# Shaping a helical binder for Mini-ribonuclease 3

The starting design is a 65-residue minibinder that lays two helices, joined by a short loop, against Mini-ribonuclease 3 from Bacillota. All structures and changes in binding here come from computation, not from experiment.

Target sequence: MFEDIIGNMRGDFDIKPIEVMNLQPLVLAYIGDAIYEAYVRTMLVVNKKTNVNMLHKMSVKFVKAKAQSDTVKRIMDRLTAEEQDVVRRGRNAKSATVPKHAEVTDYRYSTGYEALVGYLYLTKQTGRLMDILRMSVEDGSQE

Starting binder: SVVRRAQRAAFKAFDDFLLIVLAGNNGPDEKEVNRAKERFLRAFDRFLRAIVRAEEDDDDDDEDQ

Here is the predicted structure of the unmutated complex.
């Protein structure tokens, strides 16, 4: 279901892969943030509930910075060198705010994860995007 | 159909979101990005609800359509 949805969500924009690599990592992260939340909500609907208010609340445990940080660290060794470079660029993106150290680290890693998701979407790597999204929720929050 | 209309609205909201995110020369305005993302997610939730409701109707399929 989500693979068909995401494959059709890009009809009007035509961006060459080389141009995607020139986008600022924060731009990639904004796009990836929206895509990952849409995926999580789809997965929750398929497996659990259809109440919109509960979807937002239930999605938080997957999309919060610490959860995304833990995810990208867990899957890092399954990424290609190119994908790892995108994560690194997202981690190194300049933040306008500097929260406490633990929050800063989680925030930087979550930005790296979101940049990867945005990159795979914009480069039309839909199959690989789905692999990454599935890996991201496999060990979904038990807590 | 209801599903097709909800899908079109969600896809349009995502295209609007992409336009905002990709249009900034000095990076997009974060408030504007967040508002566009929320509009997209609201439309996307309505689309997911439409899918679920259509599945319930298909389970009660009494028509040769």
């Amino acid at each position: 279901m989500f693979e068909d949805i995401i494959g059709n969500m890009r009809g009007d924009f035509d961006i060459k892969p080389i141009e995607v690599m020139n986008l600022q990592p924060l731009v990639l992260a904004y796009i990836g943030d929206a895509i990952y939340e849409a995926y999580v909500r789809t997965m929750l609907v398929v497996n659990k509930k259809t109440n919109v208010n509960m979807l937002h609340k239930m999605s938080v445990k997957f999309v919060k910075a610490k959860a995304q940080s833990d995810t990208v660290k867990r899957i890092m060794d399954r990424l290609t060198a190119e994908e790892q470079d995108v994560v690194r660029r997202g981690r190194n993106a300049k933040s306008a705010t500097v929260p406490k150290h633990a929050e800063v680290t989680d925030y930087r890693y979550s930005t790296g994860y979101e940049a990867l998701v945005g990159y795979l979407y914009l480069t039309k790597q839909t199959g690989r995007l789905m692999d990454i999204l599935r890996m991201s929720v496999e060990d979904g929050s038990q807590e | 159909s209801v599903v097709r209309r909800a899908q079109r609205a969600a896809f349009k909201a995502f295209d609007d979101f992409l336009l905002i995110v990709l249009a900034g020369n000095n990076g997009p305005d974060e408030k504007e990005v967040n508002r566009a993302k929320e509009r997209f997610l609201r439309a996307f939730d309505r689309f997911l609800r439409a899918i679920v409701r259509a599945e319930e109707d298909d389970d009660d399929d009494d028509e040769d359509q």

The binder's first helix presents F11, F14, F17, L18, V21 and L22 to a largely nonpolar surface that includes target M9, F13, V27, Y30 and I31. On its second helix, F40, F44, F47 and L48 cover a stretch including target I5, A34, A38 and T42. Binder K37 and D45 form salt bridges with target D33 and R41, respectively.

Each mutant is built on and compared with the template, the best design so far. Its replacements are carried forward only if it becomes the new template.

## The faces of the two helices

What happens with D15E in the first helix and L41N in the second? Predicted affinity is far lower, and the mutant cannot be placed reliably on the target. In the template, binder D15 lies near the like charge of target D12, and glutamate keeps that charge. Binder L41 rests against target E37 and R41, whose nonpolar stems probably suit leucine better than a short, polar asparagine.

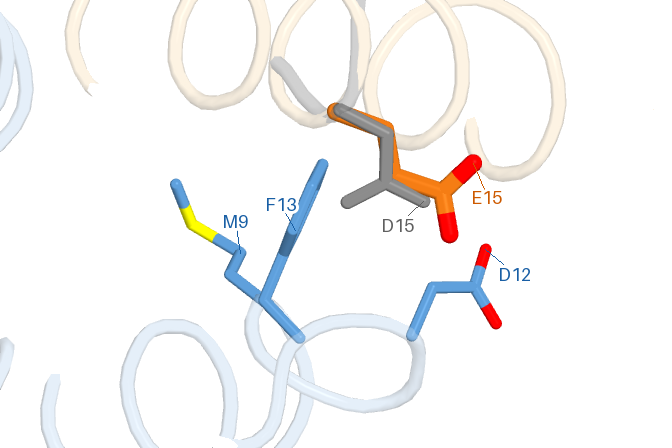
D15E near target M9, D12 and F13, with the mutant laid onto the template's pose, the old side chain gray, the new one orange and target residues blue. The close-ups each come from a single predicted structure, whose polar contacts are dashed; only those that persist from model to model count as bonds in the text.

How does the first helix respond to F11Y and V21I? Computed binding goes down sharply. Binder Y11 keeps target N8 and M9 but loses I5, while I21 meets the same target V27, Y30 and I31 as valine. Binder I51 also loses touch with target M1. The added bulk may shift the binder slightly, though neither replacement can be singled out.

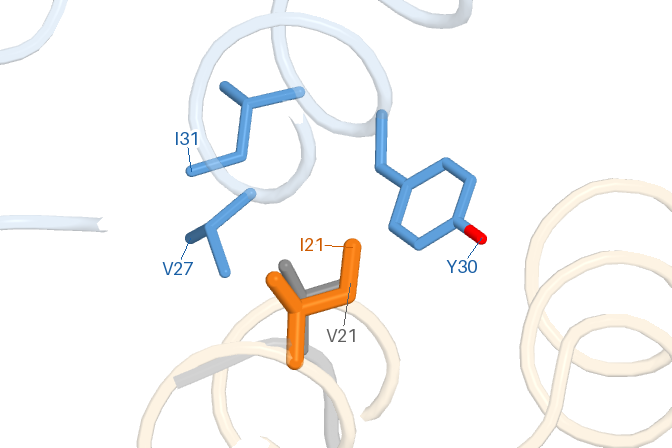
V21I beside target V27, Y30 and I31.

What do L22K and V52I do, near the ends of the two helices? They give a much lower predicted affinity, with no dependable model of the complex. Binder L22 lies among target F13, I15 and L23, an oily patch with little to offer a charged lysine. Since binder V52 only grazes target V45, the lysine is the likelier cause.

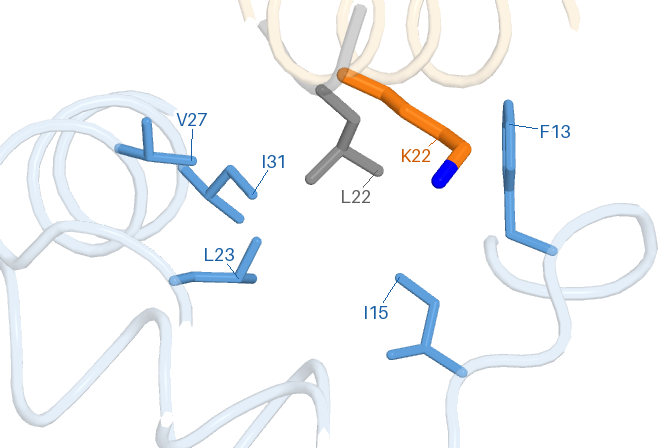
L22K, laid onto the template's pose, with target F13, I15, L23, V27 and I31.

What follows when two phenylalanines change, through F17Y and F44D? Computed binding drops steeply, and the binder's position becomes uncertain. Binder F17 sits against target I31 and A34, neither of whose side chains can hydrogen-bond to a new hydroxyl. Binder F44 covers target F2, I5 and A38, where aspartate would trade a broad ring for a small charge that is costly to bury.

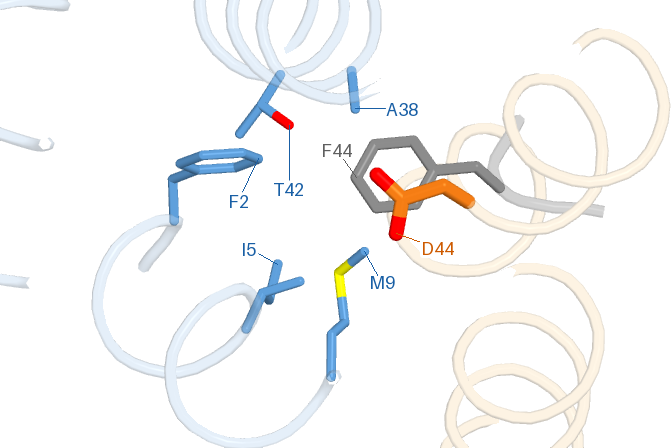
F44D, laid onto the template's pose, with target F2, I5, M9, A38 and T42.

## The loop and the rim

Where does the pairing of L22I and R49A lead? Predicted affinity is higher, and this mutant becomes the template. Binder I22 keeps target F13 and exchanges I15 and L23 for I31, staying in nonpolar company. Binder A49 still touches target V52 without arginine's long, charged side chain, and binder K37 gains a salt bridge to target E37. Any of these changes could contribute.

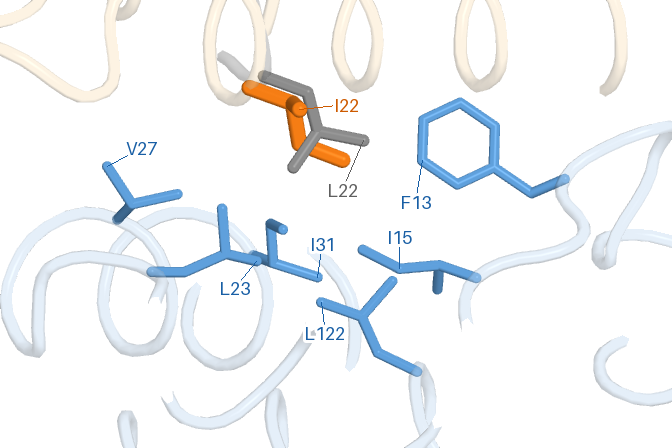
L22I among target F13, I15, L23, V27, I31 and L122.

What comes of D15S in the first helix with P28I in the loop? Computed binding goes up, so both replacements enter the template. Where proline touches only target Y30, binder I28 reaches L26 and V27 too. Nearby, binder N25 now meets target V27 and hydrogen-bonds to the backbone of target N22, while binder D45 gains target L55. S15 makes no lasting contact but removes a negative charge near target D12. Wider nonpolar coverage and less repulsion are both plausible explanations.

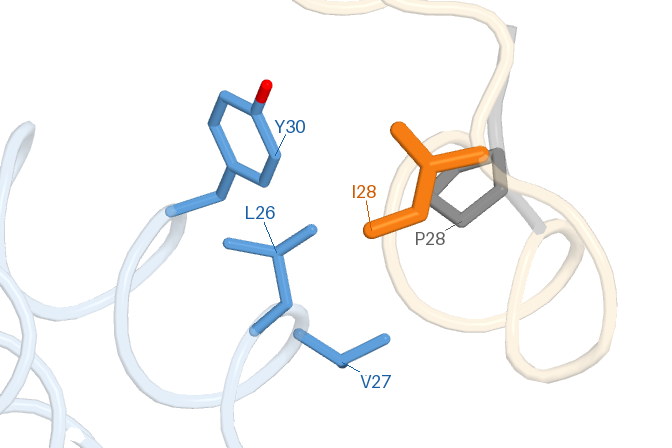
P28I beside target L26, V27 and Y30.

How does the second helix take V33I and F47Y? Predicted affinity is about the same, and the template stays. Binder I33 still leans on target Y30, and Y47 on target I5. Binder N25 trades its hydrogen bond to target N22 for one to Q24. Both replacements preserve the existing contact, apparently without adding anything useful.

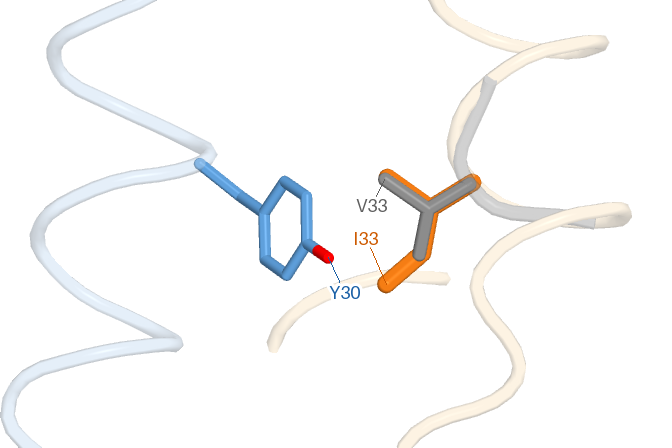
V33I next to target Y30.

What if F47Y is paired instead with N26E in the loop? Computed binding hardly moves. Binder position 26 has no regular target partner as either residue, and Y47 again keeps target I5. The bond from binder N25 to target N22 disappears at little apparent cost. Together, these two mutants suggest that position 47 has room for a hydroxyl.

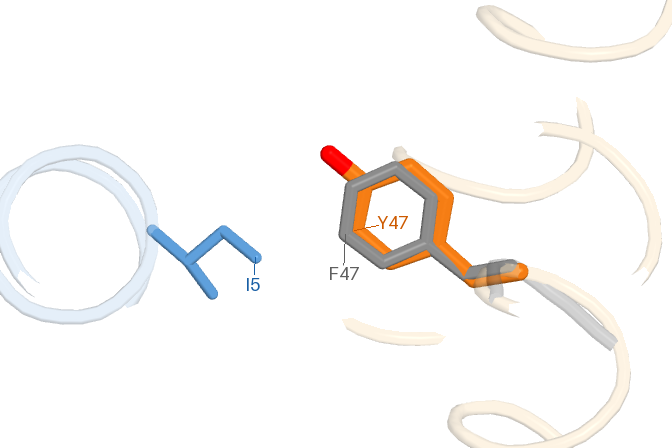
F47Y next to target I5.

What is the effect of I22L, restoring the original residue, along with N34L? There is no real change in predicted affinity, so I22 stays. Binder L22 returns to target F13, I15 and L23, while L34 loses asparagine's faint contact with target Y30. Either aliphatic residue seems acceptable at 22, which cautions against crediting the earlier gain to isoleucine alone.

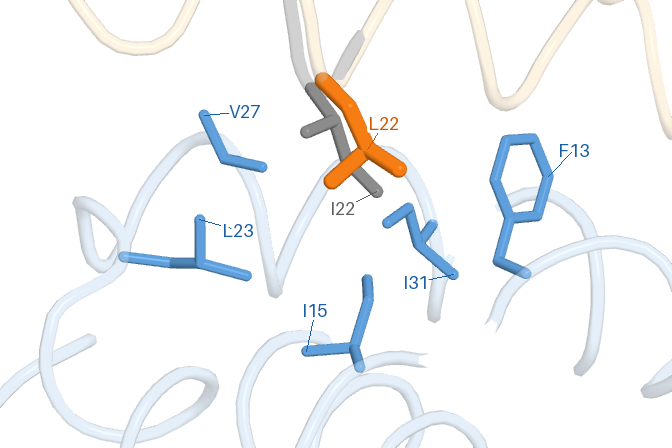
I22L among target F13, I15, L23, V27 and I31.

## The charged pairs and their neighbors

How do K37M and L41Q fare in the middle of the second helix? Computed binding falls a long way, and no trustworthy arrangement of the complex emerges. Methionine cannot form the salt bridges that binder K37 makes with target D33 and E37. Glutamine, like asparagine earlier, puts a polar amide where binder L41 lies along target E37 and R41. Either loss could be responsible.

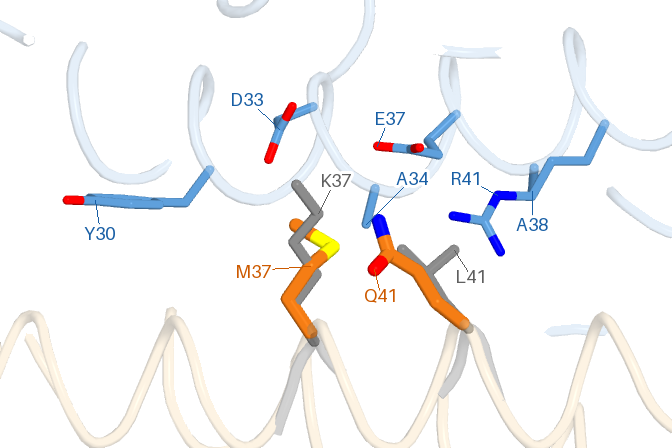
L41Q and K37M, laid onto the template's pose, with target Y30, D33, A34, E37, A38 and R41.

What do the adjacent replacements V21A and I22R bring? Predicted affinity is much lower, with the binder's placement unresolved. Alanine is probably too short to fill the space binder V21 occupies against target V27, Y30 and I31. Arginine brings a charge to the spot where binder I22 meets target F13 and I31, echoing the lysine mutant.

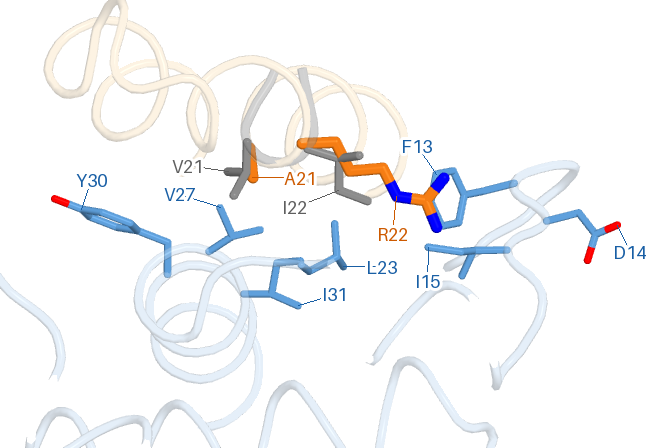
I22R and V21A, laid onto the template's pose, with target F13, D14, I15, L23, V27, Y30 and I31.

What results from E30K and F44L, both in the second helix? Computed binding goes down greatly. Binder K30 loses glutamate's hydrogen bond to target Y30. Binder L44 leaves target I5 and A38 and turns up beside target N47, K48 and M58, while binder L18 loses target F13. The binder is modelled in a different pose, perhaps because leucine cannot fill the ring's place, though the charge reversal may also matter.

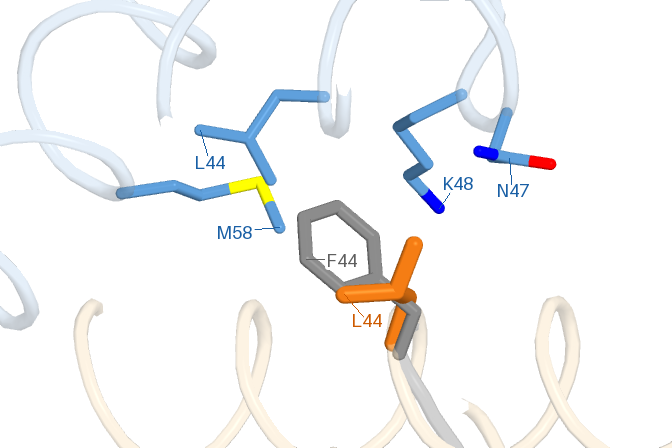
F44L with target L44, N47, K48 and M58, the old binder laid onto the new pose.

Now take I22E with D45I: what is the result? Predicted affinity is far below the template's, and the model finds no convincing fit. Isoleucine cannot keep the salt bridge from binder D45 to target R41, and glutamate at binder 22 would face target F13 and I31. That patch appears to disfavor charge of either sign, although each charged residue arrives with a second replacement.

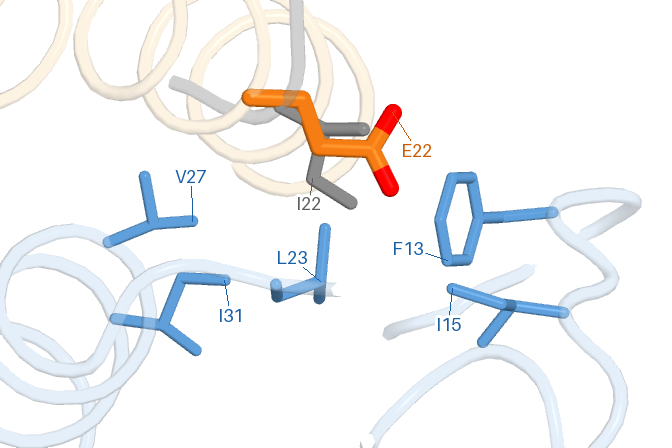
I22E, laid onto the template's pose, with target F13, I15, L23, V27 and I31.

What about E30D together with F44M? This pair sends computed binding sharply down and leaves the pose in doubt. Aspartate keeps the charge of binder E30 but may be too short to reach target Y30. Methionine is nonpolar, yet lacks the flat, rigid ring that binder F44 sets against target I5 and A38. With the leucine mutant, this hints that hydrophobicity alone is insufficient at 44, but both mutants also alter E30.

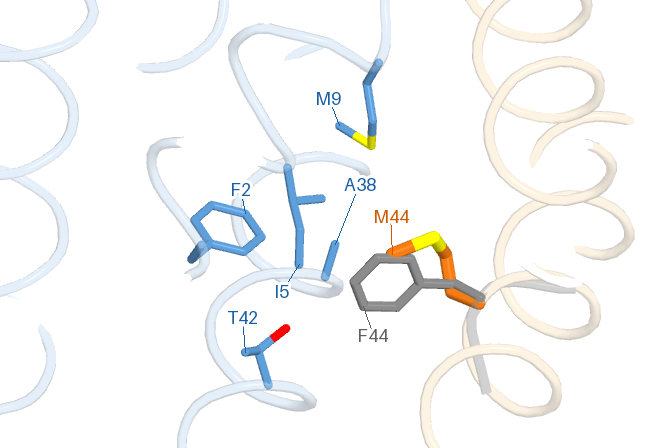
F44M, laid onto the template's pose, with target F2, I5, M9, A38 and T42.

## The large nonpolar side chains

How do F47E and L48F play out, late in the second helix? Predicted affinity is far lower, and the complex cannot be modelled with assurance. Glutamate replaces the ring of binder F47 on target I5, a much bigger chemical step than tyrosine. Phenylalanine may also be too bulky where binder L48 nestles against target R41 and T42.

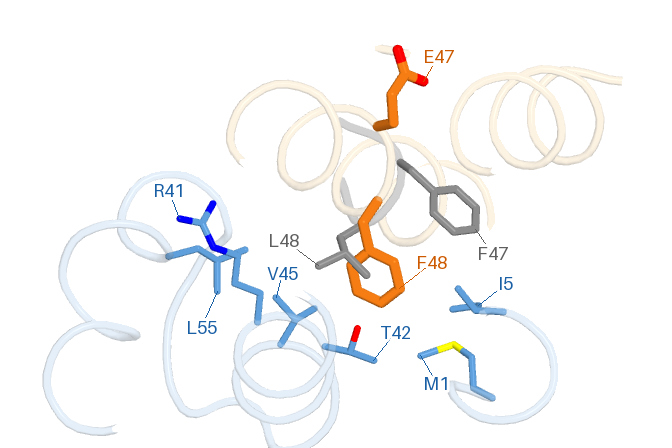
L48F and F47E, laid onto the template's pose, with target M1, I5, R41, T42, V45 and L55.

And when L48F is combined with V21I? Computed binding goes down by a wide margin. Binder F48 keeps target T42, leaves R41 and reaches I5, V45 and V46, while binder F44 gains target F2 and M9. Binder I21 retains valine's partners, but binder F17 loses target Y30 and binder I22 loses target I31. The larger side chains may tilt the binder, so that new contacts at one end come at the expense of the other.

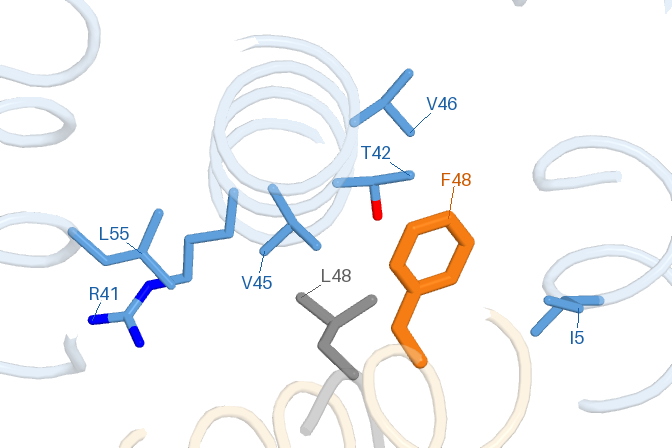
L48F among target I5, R41, T42, V45, V46 and L55.

What happens when F44D and F47E are made together? The mutant has a much lower predicted affinity and no well-defined position on the target. Binder F44 and F47 lie about a helical turn apart, and both cover target I5. Acids there would strip that cover and might repel each other.

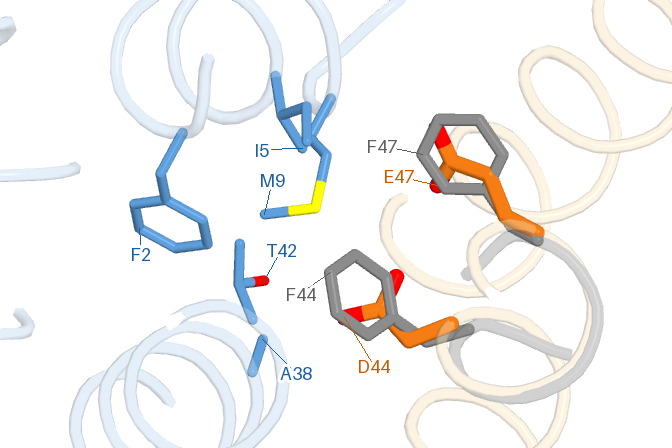
F44D and F47E, laid onto the template's pose, with target F2, I5, M9, A38 and T42.

What do L18F and F40Y do, one in each helix? Computed binding is greatly reduced, and no credible pose appears. Binder L18 fits against target F13 and I31, where a ring may be crowded. Binder F40 lies on target M9, A34 and A38, where a hydroxyl could be buried without a partner. Their separate effects are unknown.

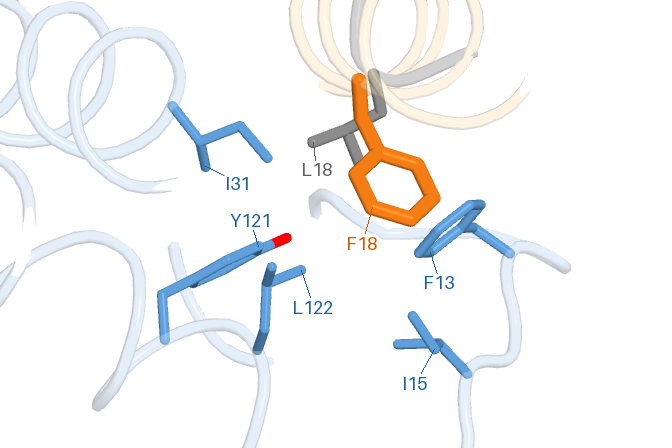
L18F, laid onto the template's pose, with target F13, I15, I31, Y121 and L122.

## The interface as a whole

The best design carries D15S, L22I, P28I and R49A. Its predicted affinity is higher than that of the start, and its interface is modelled with confidence.

Final binder: SVVRRAQRAAFKAFSDFLLIVIAGNNGIDEKEVNRAKERFLRAFDRFLAAIVRAEEDDDDDDEDQ

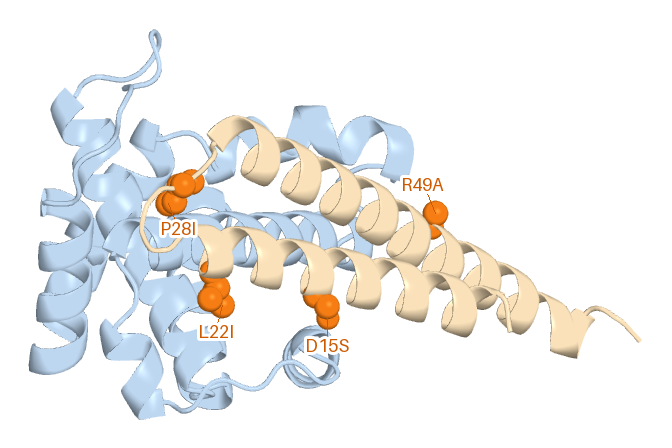
The whole final complex, target in pale blue and binder in pale orange, with side chains that differ from the start as orange spheres.

The predictions favor a closely fitted nonpolar face, though paired replacements make each position's preference an inference. The binder's phenylalanines at 11, 14, 17, 40 and 44 cover the target surface around I5, M9, I31, A34 and A38. Aliphatic side chains complete the face: leucine at binder 18, 41 and 48, valine at 21, and isoleucine or leucine at 22. Binder 47 accepts phenylalanine or tyrosine.

Around this core, the favored design has isoleucine at binder 28 to cover target L26, V27 and Y30, and small, uncharged residues at binder 15 and 49. It keeps binder K37 against target D33 and E37, binder D45 against target R41, and binder E30 within hydrogen-bonding reach of target Y30.

The predictions argue against charge at binder 22, 44 or 47, polar amides at 41, and giving up the ring at 44. They also disfavor extra bulk at 18, 21 or 48 and added hydroxyls at 11, 17 or 40, where even modest changes accompany large computed losses.